Side-chain substitutions in a nanobody designed against ComGF

The target was competence protein ComGF from Domibacillus aminovorans: MFMACAASFPLLYDAAYRIVEASKSEKNTEWEIFIVQLRNELHQSSNWHISGGKLNYGVEGSITSISQYEDKLRRQINGQGHEVMLQNVKKATFALEGGKLYIHVTFQDGEEEGTSLYPFNQASS

The starting nanobody, numbered sequentially along its chain, was: QVQLVESGGGSVQAGGSLRLSCAASGTTGRLLGLGWFRQAPGKEREGVAALSSFGGTTYYADSVKGRFTVSLDNAKNTVYLQMNSLKPEDTALYYCAASDSFSRRRLYPENYEYWGQGTQVTVSA

Co-folded model of the target and the binder:
Amino acid sequence: MFMACAASFPLLYDAAYRIVEASKSEKNTEWEIFIVQLRNELHQSSNWHISGGKLNYGVEGSITSISQYEDKLRRQINGQGHEVMLQNVKKATFALEGGKLYIHVTFQDGEEEGTSLYPFNQASS
Amino acid sequence: QVQLVESGGGSVQAGGSLRLSCAASGTTGRLLGLGWFRQAPGKEREGVAALSSFGGTTYYADSVKGRFTVSLDNAKNTVYLQMNSLKPEDTALYYCAASDSFSRRRLYPENYEYWGQGTQVTVSA
Repeated sequence: MFMACAASFPLLYDAAYRIVEASKSEKNTEWEIFIVQLRNELHQSSNWHISGGKLNYGVEGSITSISQYEDKLRRQINGQGHEVMLQNVKKATFALEGGKLYIHVTFQDGEEEGTSLYPFNQASS
Repeated sequence: QVQLVESGGGSVQAGGSLRLSCAASGTTGRLLGLGWFRQAPGKEREGVAALSSFGGTTYYADSVKGRFTVSLDNAKNTVYLQMNSLKPEDTALYYCAASDSFSRRRLYPENYEYWGQGTQVTVSA
């Protein structure tokens, strides 16, 4: 049986509310995808450093940056482009401590996610 | 190898206060999520309070808001739970928990990798 029942308006309103609550887990999934994508790129990168609140690293002769622009985290290459990596961002911070990259994001709904990433090729600066 | 050791449990009358402590050891980096959980007889383990180590932001179950306060002493690597205005329904085995990440599901036990053995809190009417 589908979770939605099209024959009843009160059940449809309740189902819509539960769908909204369940959709909050999609932001967790978007976070997980972002971290996987970032980890894969950082695995092939060099010269990790943080300047101006941006995460910077070298990839094949170019400098890639991850930074917040408005409510998004975006990827730029040599300071150009607008590849959206994560949406609904209120505040993002990056820190390098003990050879590990720590990433913390507060989303517009007030929720937060954080994790740490280890460099595989020891390219941090 | 992360070890969490709780202390400070005991018996008090309703309206009383207790302060729980959780000393962490064996870490190789920052623990990003810190939390307190409790389990009463015949009930499932439930989240009580959580703390993000990034900004020290605290989160509470609705049943304890305004009465309980979680805090972290970075120098001692110790997390505390100050419990005020205790009620008989606060009677439970209290657990300290920690994680290498921090998630919007911060009060869910399955998001924590490291656990203490628990300390009993008993509140009499």

All structures and effects on binding were computed rather than measured, and may be mistaken.

The first mutant, Gly29→Gln/Phe102→Leu, was predicted to bind far worse than the starting design. Gly29 in CDR1 had only grazed the target, while Phe102 in CDR3 had packed against target Glu112 and formed a backbone hydrogen bond with target Gly114. The mutant could not be placed reliably. Losing the aromatic ring or the glycine's flexibility could have been responsible.

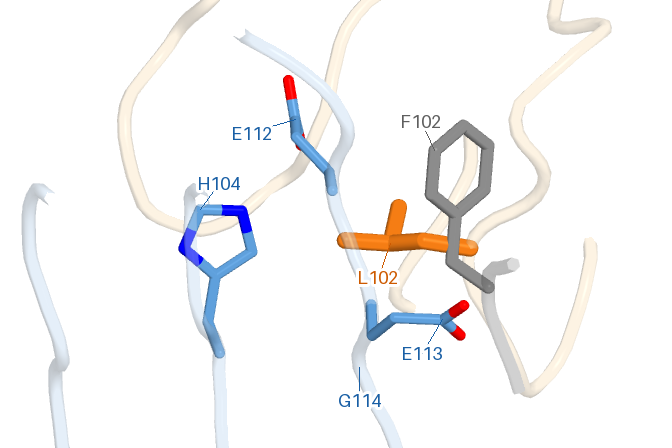
Phe102→Leu near target Glu112 and Gly114, with the old side chain gray, the new one orange and target residues blue. In every panel, a dashed line is a polar contact in that particular model; some don't hold up in repeat predictions, and the text doesn't count them.

With Leu32→Asn/Arg105→Val, predicted affinity was much lower, and no dependable binding mode emerged. Leu32 in CDR1 had rested against target Tyr102 and Thr115, whereas Arg105 in CDR3 had merely brushed target Ser25 and Asn28. Polar asparagine may have been a poor replacement for leucine's hydrophobic packing, although the valine could also have contributed.

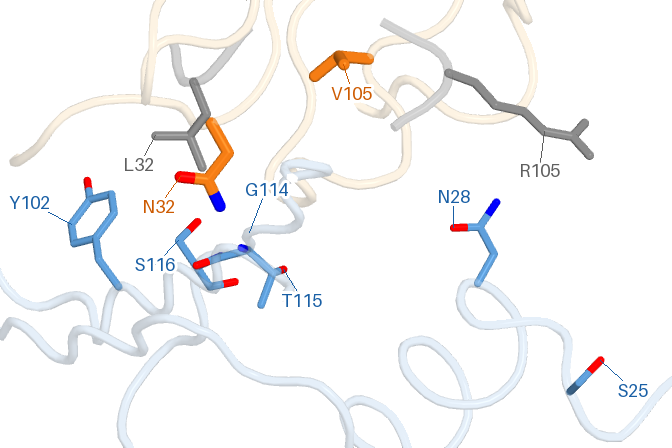
Leu32→Asn/Arg105→Val with target Ser25, Asn28, Tyr102 and Thr115.

Ser52→Asp/Tyr59→Ile was predicted to diminish binding sharply. Both original CDR2 residues had hydrogen-bonded to target Glu112, and neither an ionized aspartate nor an isoleucine side chain can donate such a bond. Removing these donors together may explain why the mutant's position was uncertain. The starting design remained the incumbent.

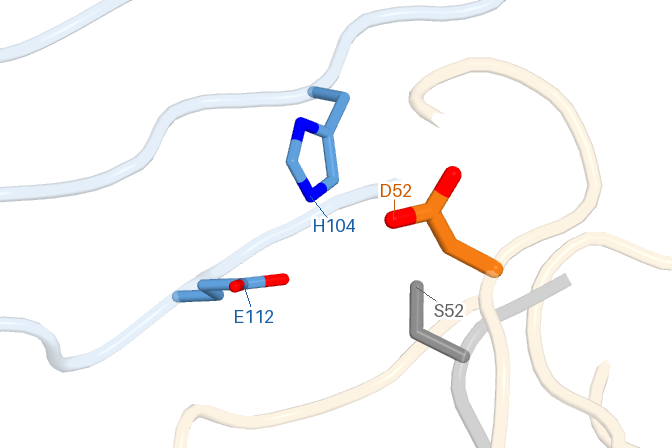
Ser52→Asp beside target His104 and Glu112.

Phe54→Trp/Thr57→Ser, also in CDR2, ranked better and became the incumbent. Phe54 had packed only on target His104, but the larger tryptophan also covered target Thr93 and Tyr102 and hydrogen-bonded to His104. Where Thr57 had hardly reached target Glu112, serine packed against it and made hydrogen bonds. The backbone of binder Gly55 gained a bond to that glutamate, while binder Tyr59 lost its own. Broader aromatic packing and the rearranged bonds may both have helped.

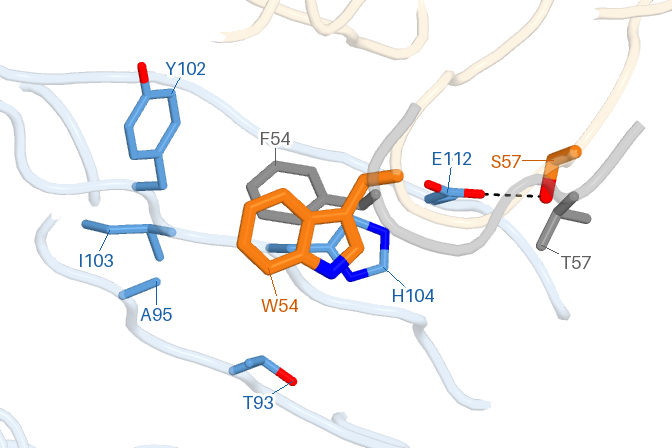
Phe54→Trp/Thr57→Ser with target Thr93, Tyr102, His104 and Glu112.

For Leu32→Ala/Ser101→Tyr, predicted binding was far weaker than the incumbent's, with no credible arrangement of the complex. Leu32 and the CDR3 residue Ser101 had both packed on target Thr115. Alanine, like asparagine earlier, may have failed to supply leucine's nonpolar surface, and tyrosine may have been too bulky for the serine's place.

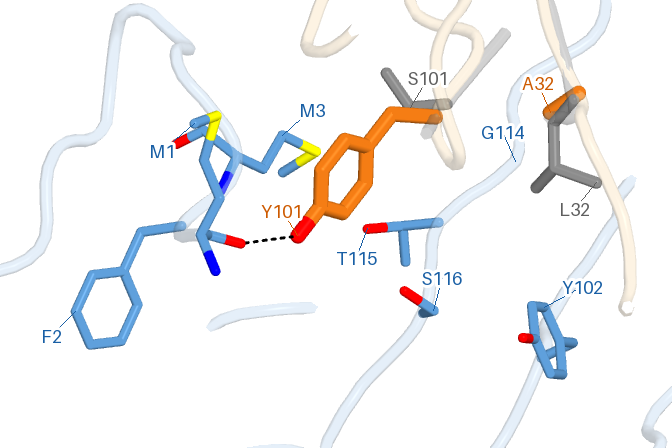
Leu32→Ala/Ser101→Tyr near target Tyr102, Gly114 and Thr115.

Ser52→Asp/Gly55→Ser was predicted to boost binding and was carried forward. Position 52 exchanged its hydrogen bond to target Glu112 for one to target His104, despite bringing a negative charge close to the glutamate. Ser55 bonded to Glu112 through its side chain, where glycine had used its backbone, and binder Tyr59 recovered its bond. Asp52 had appeared earlier in a much poorer mutant, so its effect seemed to depend on its neighbours. Here, the hydroxyls around Glu112 may have offset the repulsion.

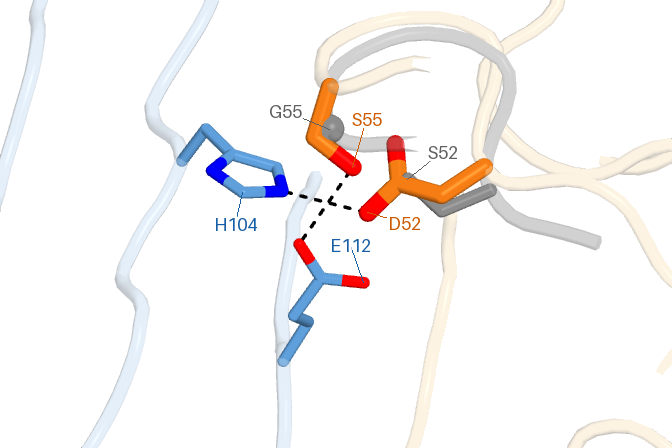
Ser52→Asp/Gly55→Ser beside target His104 and Glu112.

The mutant Ser55→Arg/Ser101→Gln ranked far worse than this new incumbent. The serines had contacted target Glu112 and Thr115, respectively, and their replacement left no trustworthy model of the complex. Arginine might in principle pair with a glutamate, but either of the longer side chains could have crowded the interface.

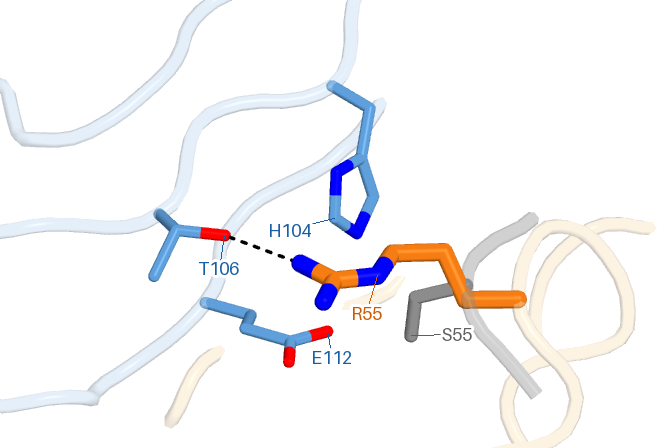
Ser55→Arg near target His104, Thr106 and Glu112.

Predicted affinity was also much lower for Phe102→Tyr/Arg105→Lys. The tyrosine kept the packing on target Glu112 and the backbone bond to target Gly114, and lysine, like arginine, only skimmed target Asn28. Binder Asp100 gained a salt bridge with target Lys100, while binder Tyr59 lost its bond to Glu112. These modest changes did not explain so large a drop.

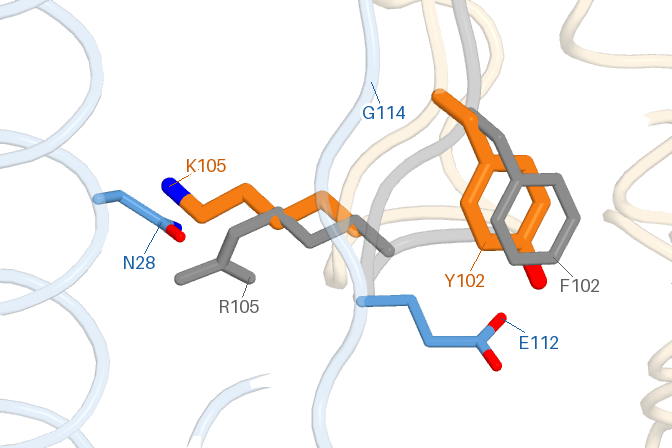
Phe102→Tyr/Arg105→Lys with target Asn28, Glu112 and Gly114.

Thr28→Glu/Trp54→Ile was predicted to bind much worse. Position 28 in CDR1 stayed at the fringe of the interface. Trp54, however, had spread over target Ala95, Tyr102 and His104 and hydrogen-bonded to target Thr93, and isoleucine retained only the packing on His104. That shrinkage was the likelier cause, and a new salt bridge from binder Asp100 to target Lys100 did not compensate.

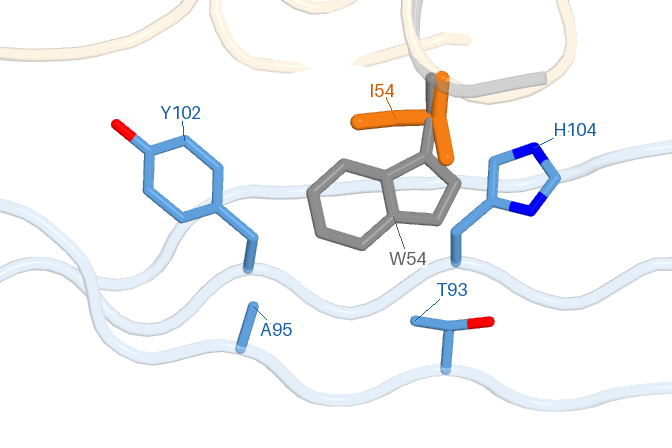
Trp54→Ile against target Thr93, Ala95, Tyr102 and His104.

Ser55→Arg/Ser101→Asp gave far weaker predicted binding and could not be positioned with confidence. It again removed the hydroxyl bonded to target Glu112, and this time put a charge where serine had packed on target Thr115. Arg55 was common to both mutants of this pair, but position 101 had changed each time, so their effects remained entangled.

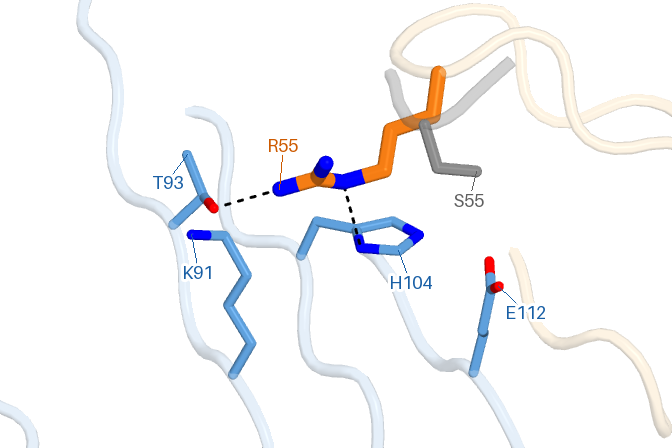
Ser55→Arg near target Thr93, His104 and Glu112.

With Asp100→Glu/Tyr108→Arg in CDR3, predicted affinity was higher, and the mutant took over as the incumbent. Asp100 had made only glancing contacts in the previous incumbent, whereas glutamate formed a salt bridge with target Lys100, plausibly thanks to its extra methylene. Binder Ser101 also gained a hydrogen bond to target Thr115. Position 108 had no persistent target contact before or after, though an indirect contribution could not be excluded.

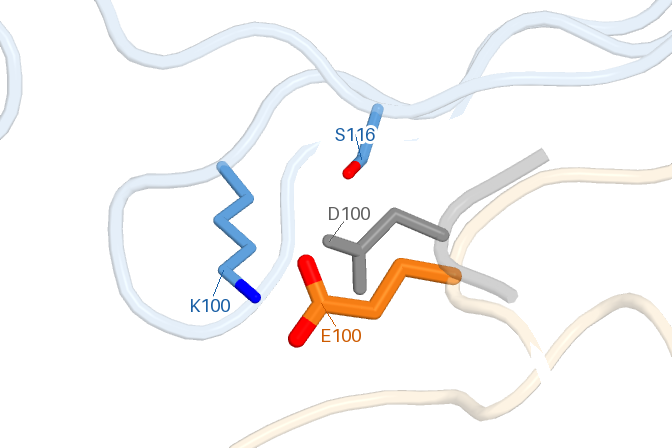
Asp100→Glu with target Lys100 and Ser116.

Arg30→Tyr/Phe102→Gln was predicted to diminish binding greatly, and its placement was unreliable. Arg30 in CDR1 had formed a salt bridge with target Glu97, besides packing on target Tyr102 and bonding to it through the backbone. Tyrosine lacked the charge for that bridge, while glutamine removed the ring that had lain against target Glu112. Either loss could have mattered.

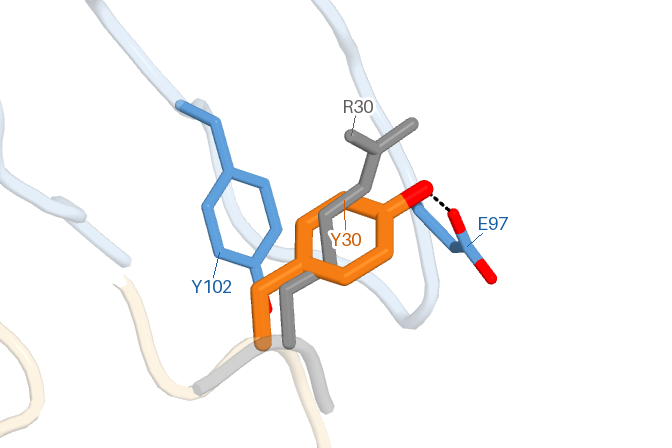
Arg30→Tyr beside target Glu97 and Tyr102.

Phe102→Tyr/Arg105→Gln ranked much worse. Tyrosine again preserved the phenylalanine's contacts, and glutamine packed on target Ser25 and bonded to its backbone, where arginine had scarcely touched the target. Binder Tyr59 lost its bond to target Glu112, but so had an earlier mutant that ranked better. The contacts therefore left unclear whether the added hydroxyl or the missing arginine was costly.

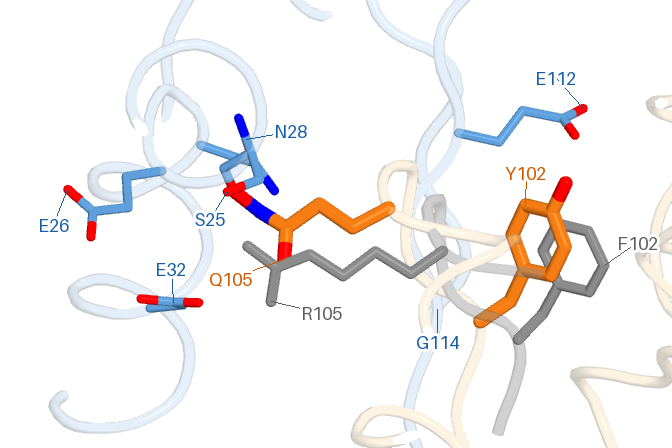
Phe102→Tyr/Arg105→Gln with target Ser25, Asn28, Glu112 and Gly114.

For Ser55→Gly/Ser101→Leu, predicted binding was much weaker, and no convincing complex was obtained. The substitutions removed the hydroxyls bonded to target Glu112 and Thr115. Glycine had been accommodated at position 55 in earlier incumbents, so suspicion fell mainly on leucine. Every replacement of Ser101 had been larger and had accompanied a steep decline, suggesting limited room there.

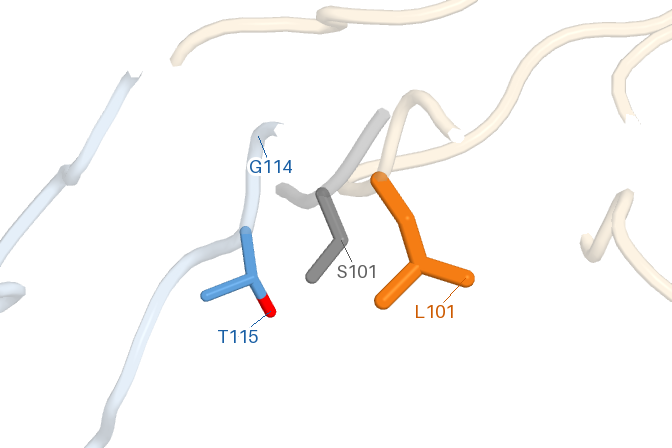
Ser101→Leu near target Gly114 and Thr115.

Asp52→Asn/Trp54→Leu was predicted to bind worse. Asparagine kept the hydrogen bond to target His104 and replaced the like-charge encounter with target Glu112 by a hydrogen bond, which looked favorable. Leucine, like isoleucine before it, packed only on His104, giving up target Thr93, Ala95 and Tyr102. Binder Leu32 also lost contact with target Gly114. The reduced packing probably outweighed any benefit from asparagine.

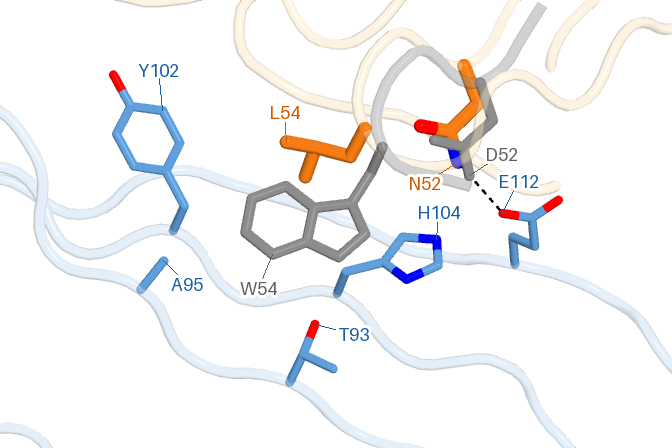
Asp52→Asn/Trp54→Leu with target Thr93, Ala95, Tyr102, His104 and Glu112.

The best design overall thus carried Ser52→Asp/Phe54→Trp/Gly55→Ser/Thr57→Ser/Asp100→Glu/Tyr108→Arg. It ranked far better than the start and had a confidently modelled interface.

Its sequence was: QVQLVESGGGSVQAGGSLRLSCAASGTTGRLLGLGWFRQAPGKEREGVAALDSWSGSTYYADSVKGRFTVSLDNAKNTVYLQMNSLKPEDTALYYCAASESFSRRRLRPENYEYWGQGTQVTVSA

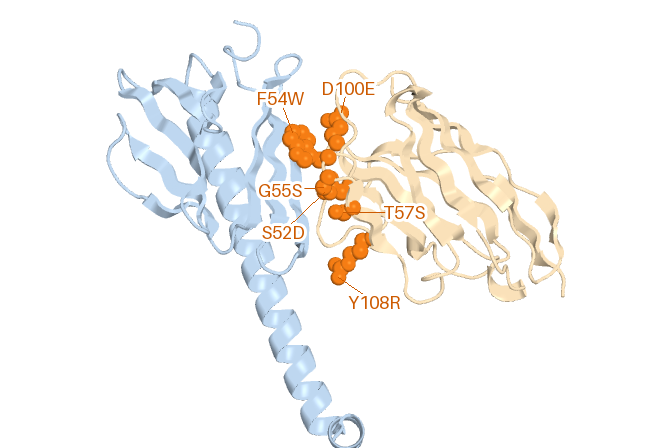
The final complex, with the target pale blue, the binder pale orange and side chains differing from the start as orange spheres.

Taken together, the predictions favored a binder that covered the target's strands with nonpolar side chains and matched the surrounding polar groups, although substitutions always came in pairs and individual preferences remained inferences. Binder position 54 suited a broad aromatic, with tryptophan spanning target Thr93, Ala95, Tyr102 and His104. Leu32 supplied packing on target Tyr102, Gly114 and Thr115, while Phe102 lay on target Glu112 with its backbone bonded to Gly114. That glutamate was best served by hydroxyl donors from binder Ser55, Ser57 and Tyr59, with Asp52 accepted nearby as a partner for target His104. A small hydroxyl residue at binder position 101 suited target Thr115.

The favored designs also paired opposite charges: binder Arg30 with target Glu97, binder Glu100 with target Lys100, and the untested binder Arg104 and Arg106 with target Asp109 and Glu111. The predictions argued against aliphatic residues at binder position 54, a smaller or polar residue at 32, enlargement at 55 or 101, and stripping donors from around target Glu112. They also favored leaving binder Phe102 and Arg105 alone, since even conservative replacement of that pair ranked far worse.